How do you grip a protein surface that is part exposed backbone and part grease, with charges around the rim? That is the problem posed by this site on the sulfur reduction protein DsrE, from unclassified Candidatus Heimdallarchaeota. A strand edge offers hydrogen bonds, while the helix beside it offers mostly nonpolar side chains.

The target, possibly one domain of the full protein, is: MPQKILIMVTFGEDYPDRYEPPLHLATLSATLDTEVQMVYTMQGGLLLKKGTAQRVIAGVGKQPYIELVREVKEFGVKVYVCSPTLERYGLTKDDFIDEVDDIVGGMYAVTEALDADLVFTF

Our starting minibinder, 65 residues long, is: KLKIVVNFEEILDDPELMEEFRRNVREMKREFQQDDELSPEDRAVIELLIIILEAFLDWWEEFRQ

A model of the two together, with the target as the first chain:
Amino acid sequence: MPQKILIMVTFGEDYPDRYEPPLHLATLSATLDTEVQMVYTMQGGLLLKKGTAQRVIAGVGKQPYIELVREVKEFGVKVYVCSPTLERYGLTKDDFIDEVDDIVGGMYAVTEALDADLVFTF
Amino acid sequence: KLKIVVNFEEILDDPELMEEFRRNVREMKREFQQDDELSPEDRAVIELLIIILEAFLDWWEEFRQ
Repeated sequence: MPQKILIMVTFGEDYPDRYEPPLHLATLSATLDTEVQMVYTMQGGLLLKKGTAQRVIAGVGKQPYIELVREVKEFGVKVYVCSPTLERYGLTKDDFIDEVDDIVGGMYAVTEALDADLVFTF
Repeated sequence: KLKIVVNFEEILDDPELMEEFRRNVREMKREFQQDDELSPEDRAVIELLIIILEAFLDWWEEFRQ
């Protein structure tokens, strides 16, 4: 039975120094035969909007955010956006990149955090 | 079931907190290696945490210099 790891991302596009750490942690975790979920909450969900994810870059010469997300998904990482983000900003699932596996409710986030062995928050 | 939560929100932006955190990880590893009373389940989680944290901190130190 693989250990379960939950990574929560709460920051938006105004914090480019923080783009890479959660995604790198997800990749590291996935290489250790663990079940890894990333849940983007609060401003974090806005990073995964179509247009935004393709545009924002951590620094000169770096890949767009969407490419970082694609990399973690190649390791089997599941990527979710919390539904309150959609409700607050009047968004629908179609506003998010295809790499988002699902929109999840706040109770899903709480329940999965209670079930996870390790929880990392950014 | 052992559950561990690590909040990086404040640590990543503060070099002094990061260095303290790195020291705490080293101490946790030392104590873990000497503790023979942990359950197999708890031991597995702590081993996983140490591996992830050491690799993550090594990456962050090298990447952000």

Every structure and binding effect we discuss is predicted, not measured.

The binder pairs its strand, residues 4 to 7, with target D117 to T121, and lays its second helix across target L25, L28 and L32. Swaps are always in the binder, and each mutant is compared with the parent sequence, the best design so far.

## F8->V and R64->K

With F8->V and R64->K, the modelled interface deteriorates. Valine keeps the backbone hydrogen bond to target T121 and still touches target F120 and F122, while position 64 makes no lasting contact either way. A small branched side chain probably covers those rings less well, though the swaps are not separated.

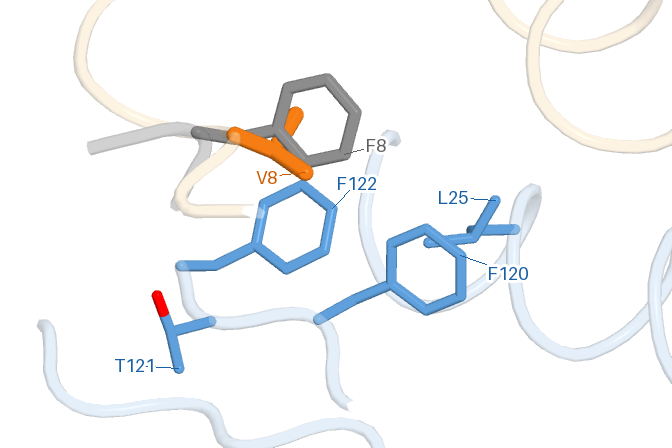
F8->V near target F120, T121 and F122, with the old side chain gray, the new one orange and target residues blue. Each close-up shows one of several predicted models, with close polar atoms joined by dashes; a bond that most other predictions lack is treated as absent in the text.

## E20->Q and L48->V

E20->Q with L48->V comes out ahead in the prediction and becomes the parent sequence. Binder position 20 stays off the interface. Leucine 48 lies against target Q3, L32, T34 and L118, whereas valine meets target P2 instead. Binder E9 gains hydrogen bonds to target R18 and T121, so the shorter side chain may let the binder settle differently.

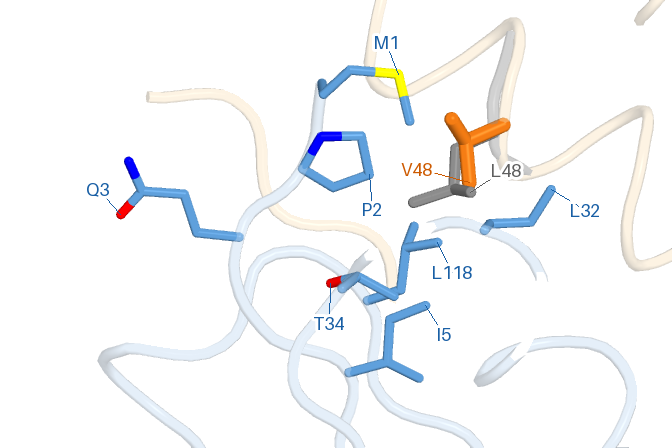
L48->V among target P2, Q3, L32, T34 and L118.

## V5->Y and F8->M

Predicted binding is sharply reduced by V5->Y and F8->M. Tyrosine still rests on target V119, and methionine reaches target F120 and F122. But binder E9 loses target T121, and binder L12 loses target P21. Either the bulkier strand residue or the flexible replacement for the ring could be unsettling this loop.

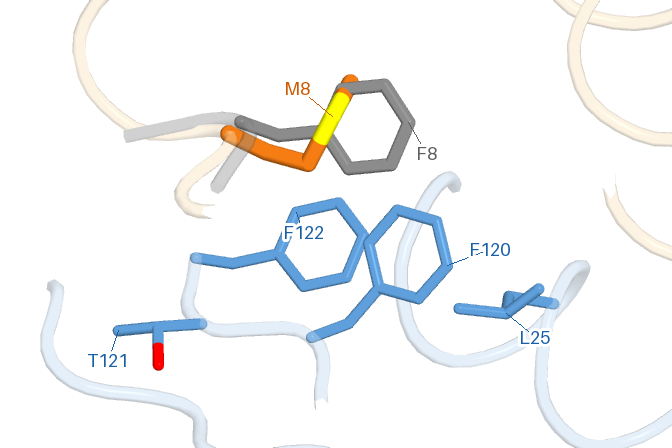
F8->M beside target F120, T121 and F122.

## E9->M and A44->D

The predicted effect of E9->M with A44->D is negative. Methionine keeps the backbone hydrogen bond to target R18 and the packing on target F122, but gives up target T121. Aspartate loses alanine's glancing contact with target M1 and P2, adding a charge with no steady partner. Either could contribute.

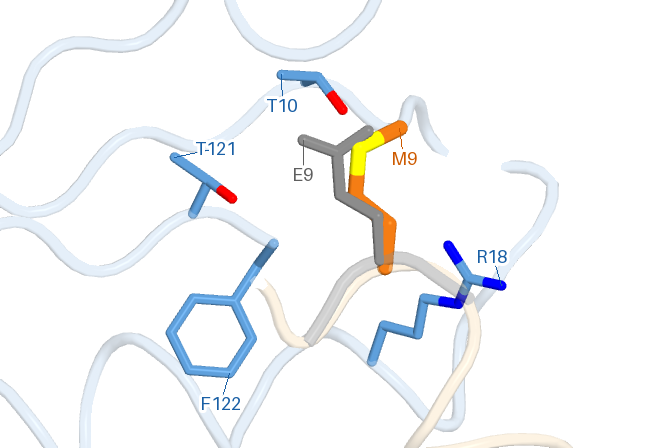
E9->M near target R18, T121 and F122.

## E9->D

E9->D alone comes out behind in the prediction. Aspartate forms a salt bridge with target R18, but no longer contacts target T121 or F122. The charge is the same and the side chain one carbon shorter, which suggests that the new ion pair does not make up for the altered fit.

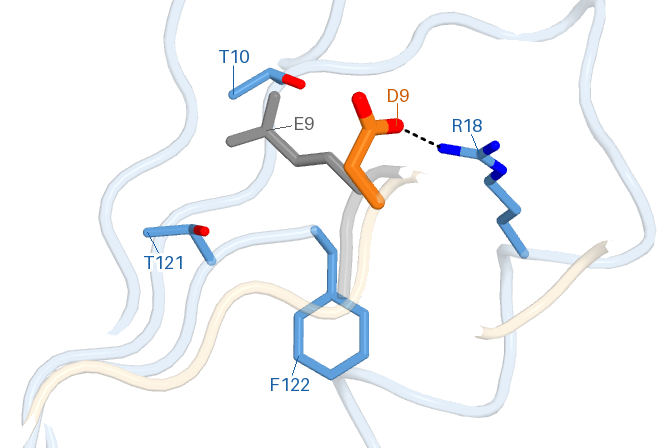
E9->D with target R18, T121 and F122.

## V5->A and F8->L

For V5->A with F8->L, predicted binding is reduced. Leucine contacts both target F120 and F122, but alanine only grazes target V119. Nearby, binder K3 loses its hydrogen bonds to the backbone of target A113 and A116. Trimming the valine may loosen that end of the strand, though leucine could share the cost.

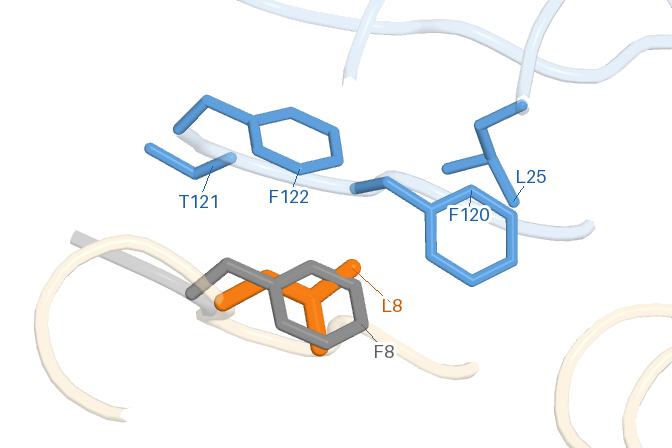
F8->L against target F120, T121 and F122.

## F56->W and F63->L

F56->W and F63->L leave predicted binding essentially unchanged, so we keep the parent sequence. Tryptophan retains target P21, L25 and L28, trading contact with target F122 for a hydrogen bond to the P21 backbone. Leucine largely withdraws from target E20 and P21. The gains and losses may cancel.

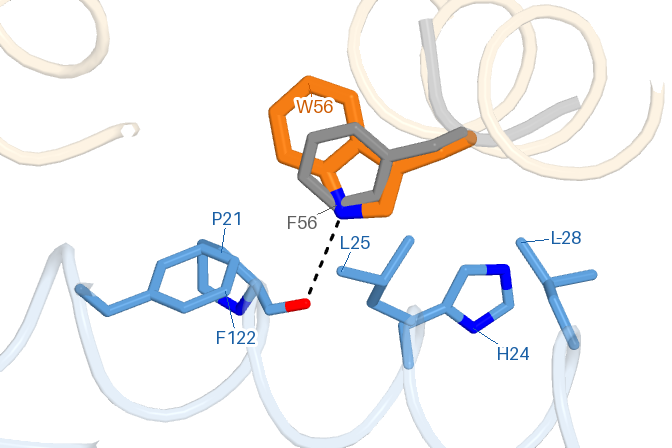
F56->W among target P21, L25, L28 and F122.

## E9->Q and I51->V

The prediction is about level for E9->Q with I51->V, and neither is kept. Glutamine hydrogen bonds to target T10 instead of T121, while retaining target R18 and F122. Valine still reaches target L32. Apparently position 9 can do without a negative charge.

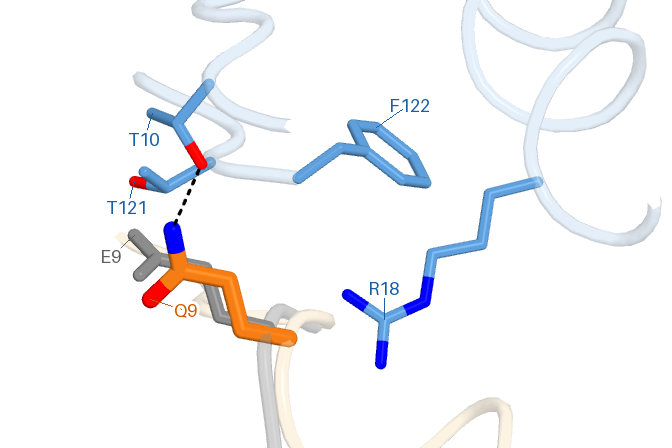
E9->Q near target T10, R18, T121 and F122.

## V45->T

With V45->T, the modelled interface improves, and we carry the swap forward. Threonine packs against target L118 just as valine does, and binder V48 picks up target Q3. A hydroxyl on a similarly shaped side chain plausibly suits this polar rim, near target Q3 and D117, although the contacts here show no new hydrogen bond.

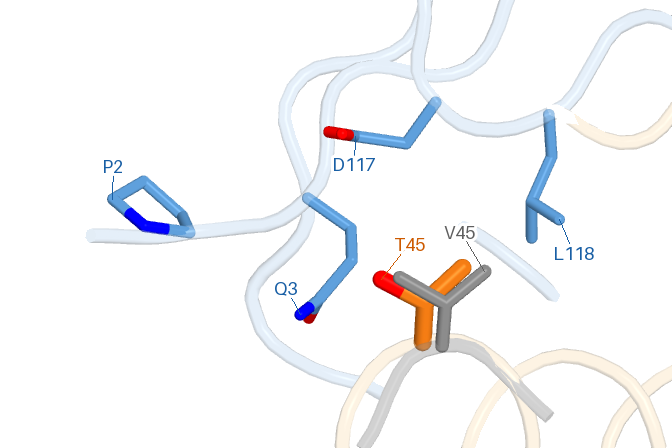
V45->T beside target Q3, D117 and L118.

## I4->M and F8->H

I4->M with F8->H falls far behind in the prediction. Methionine keeps target L118 but loses the backbone pairing with target D117. Histidine touches target R18 and F122, while binder V5 and N7 lose target V119 and T121. The strand seems to fray, perhaps through losing a strand-favoring isoleucine, gaining a polar ring, or both.

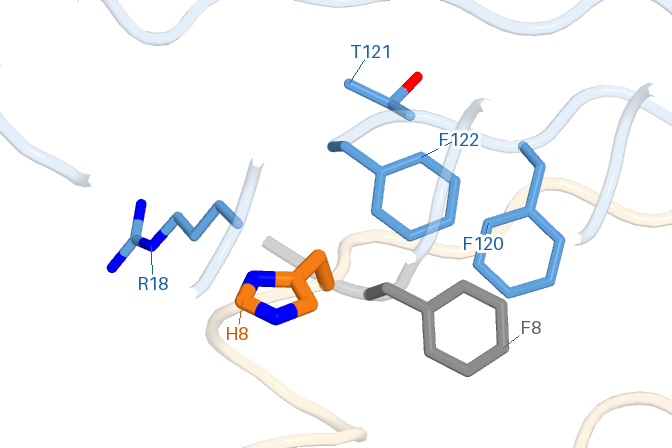
F8->H near target R18, F120, T121 and F122.

## N7->D and L49->G

The predicted effect of N7->D with L49->G is positive, giving us a new parent sequence. Aspartate loses asparagine's hydrogen bond to target T121, and glycine gives up most of leucine's contact with target L118 and F120. Yet binder F8 and L53 now pack against target F120. Removing the leucine may let its neighbors close in, though we cannot credit either swap alone.

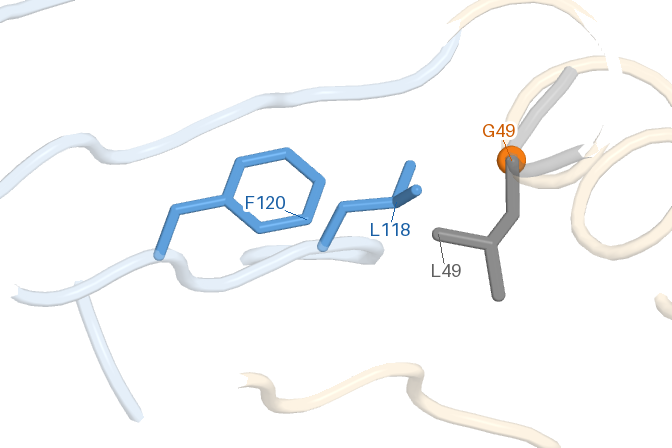
L49->G opposite target L118 and F120.

## E37->T

E37->T makes no real difference to predicted binding and is not kept. This loop position has no lasting target contact with either side chain, so removing its charge presumably matters little.

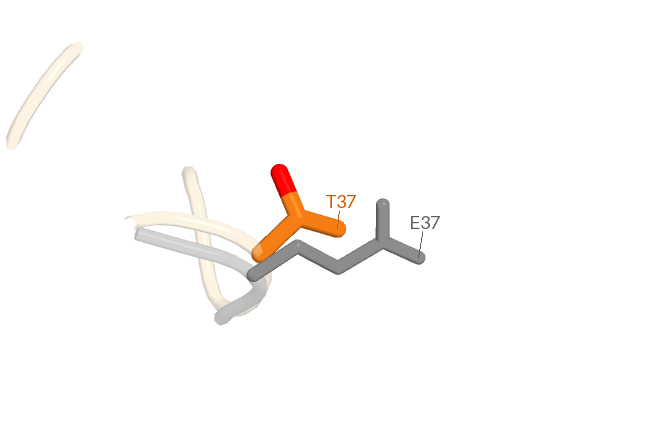
E37->T, with no target residue close enough to draw.

## I52->Q and F63->E

The modelled interface deteriorates with I52->Q and F63->E. Glutamine hydrogen bonds to target S29 and touches target L25 and F120, but loses target L32. Glutamate pairs with target K62, yet sits close to the like charge of target E20. Burying an amide and crowding two acids could each outweigh the new polar contacts.

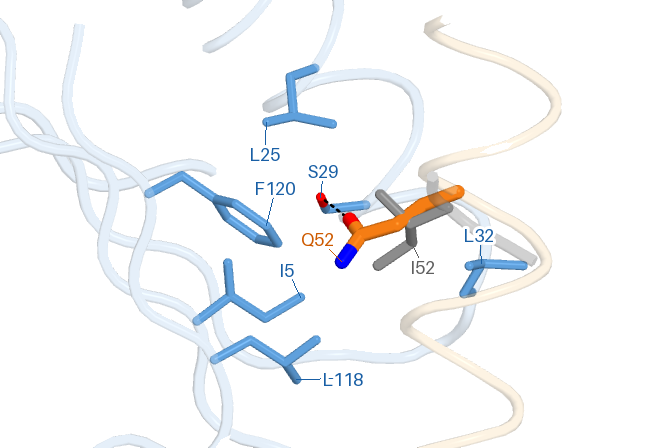
I52->Q among target L25, S29, L32 and F120.

## E41->H and A44->R

Predicted binding is about the same with E41->H and A44->R, so the parent sequence stays. Histidine replaces an unfavorable approach to target D117 with hydrogen bonds to target D117 and Q3. Arginine, where alanine only brushes target Q3, packs on it and bonds to the target L32 backbone. Perhaps these rim contacts gain little over bonding with water.

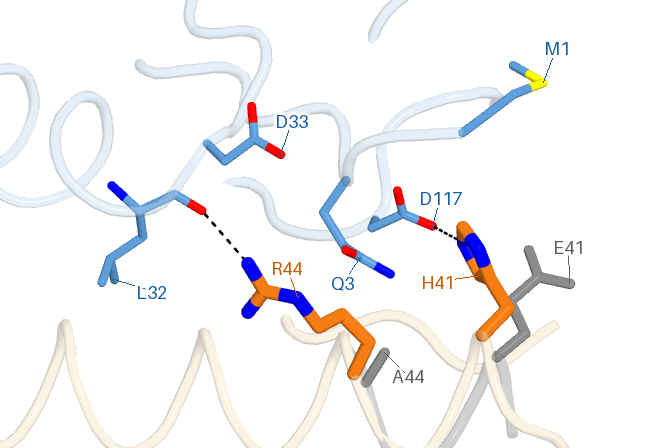
E41->H and A44->R near target Q3, L32 and D117.

## I4->W

I4->W alone greatly reduces predicted binding. Like isoleucine, tryptophan pairs with the backbone of target D117 and V119 and packs on target L118. Binder F63 loses target P21, but the contacts do not explain so large a drop. The bulky ring may simply fit this strand position badly.

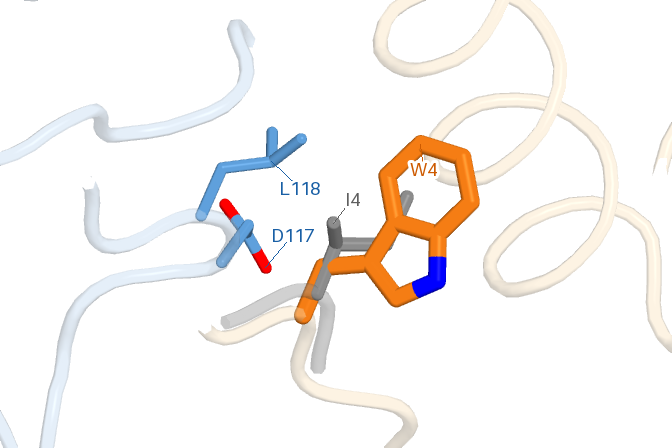
I4->W beside target D117 and L118.

## E9->A and A44->L

E9->A with A44->L is neutral in the prediction and is not adopted. Alanine keeps the backbone hydrogen bonds to target R18 and T121 and still touches target F122, while leucine adds packing on target Q3. In this parent sequence, position 9 seems to work mainly through its backbone and the base of its side chain.

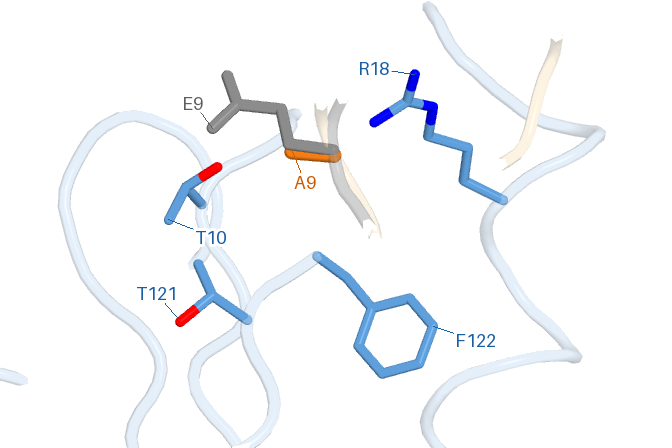
E9->A near target R18, T121 and F122.

## K3->Y and I52->H

K3->Y with I52->H comes out far behind in the prediction, and the binder cannot be placed reliably. In the parent sequence, lysine bonds to the backbone of target A113, L114 and A116, and isoleucine sits among target L25, S29 and L32. Removing the amine and putting a polar ring in a greasy spot could both be costly.

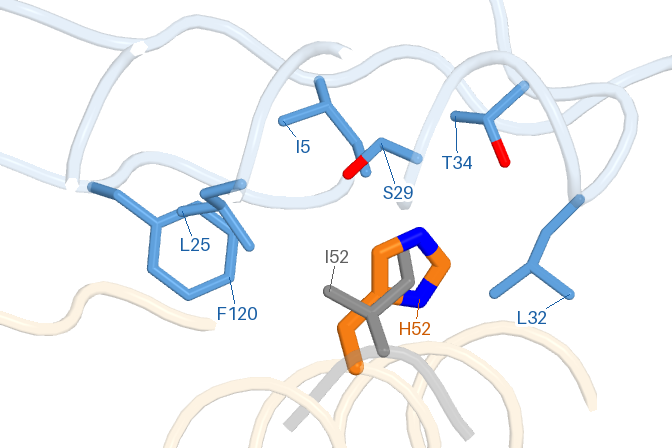
I52->H with target L25, S29 and L32.

## D7->H and F63->K

The modelled interface holds roughly steady with D7->H and F63->K, and neither is retained. Histidine restores a hydrogen bond to target T121. Lysine exchanges phenylalanine's packing on target E20 and P21 for a salt bridge to E20, but approaches target K62. With both charges present on the target here, attraction may be offset by repulsion.

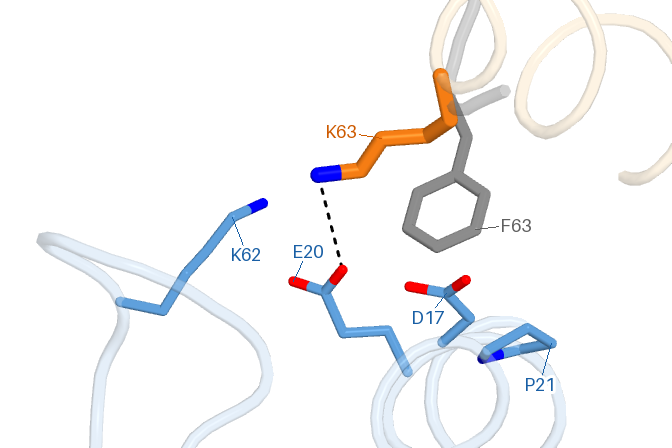
F63->K near target E20, P21 and K62.

## A55->W and F56->M

A55->W and F56->M have a strongly negative predicted effect. Tryptophan touches target L28, as alanine does, while methionine loses L28 but keeps target P21, L25 and F122. Binder F63 also loses target E20 and P21. The large ring may prop the helix away, or methionine may fill the phenylalanine's place poorly.

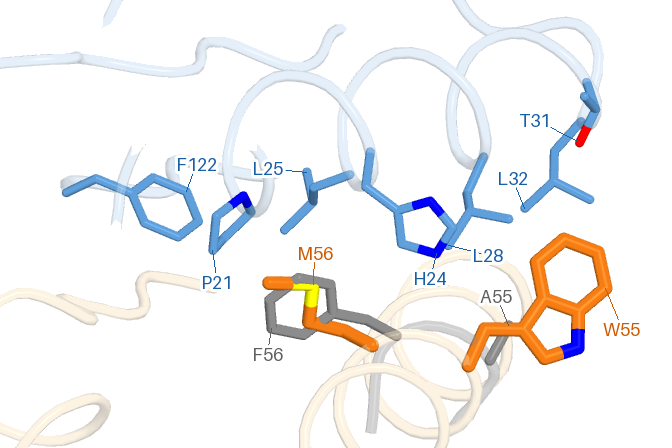
A55->W and F56->M near target P21, L25, L28 and F122.

The best design overall carries N7->D, E20->Q, V45->T, L48->V and L49->G. It comes out far ahead of the start in the prediction, with a confidently modelled interface in which binder T45 hydrogen bonds to target Q3.

Its sequence is: KLKIVVDFEEILDDPELMEQFRRNVREMKREFQQDDELSPEDRATIEVGIIILEAFLDWWEEFRQ

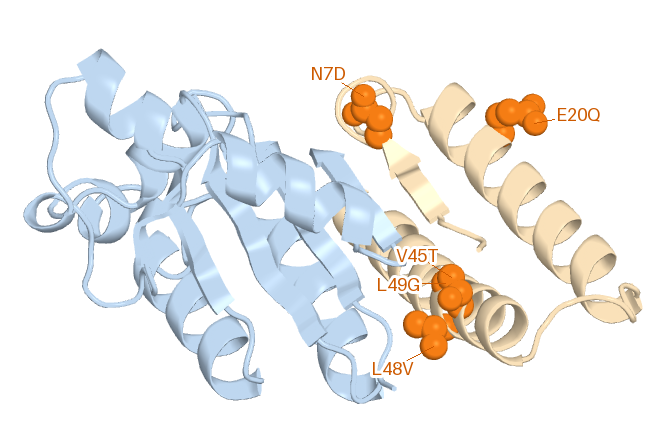
The whole final complex, with the target pale blue, the binder pale orange and side chains that differ from the start as orange spheres.

So what does this target want? The predictions favor a binder strand paired with target D117, V119 and T121, with branched nonpolar side chains at 4 and 5 and a lysine at 3 reaching the target backbone. They favor phenylalanine at 8 against target F120 and F122: every mutant replacing it falls behind, although each carries a second swap.

On the binder helix, they favor isoleucine at 52, a small residue at 55 and an aromatic at 56, covering target L25, L28 and L32. Threonine suits 45, and the improved designs have smaller side chains at 48 and 49. Positions 9, 44 and 63 accept some variety, but mutants introducing aspartate at 9 or 44, or glutamate at 63, fare worse.

The predictions argue against bulky rings at 4, 5 or 55 and polar groups at 8 or 52, with only the swap at 4 tested alone. Extra hydrogen bonds and salt bridges at the rim bring little predicted benefit on their own. What the models favor is an intact strand pairing with closely fitted nonpolar packing beside it.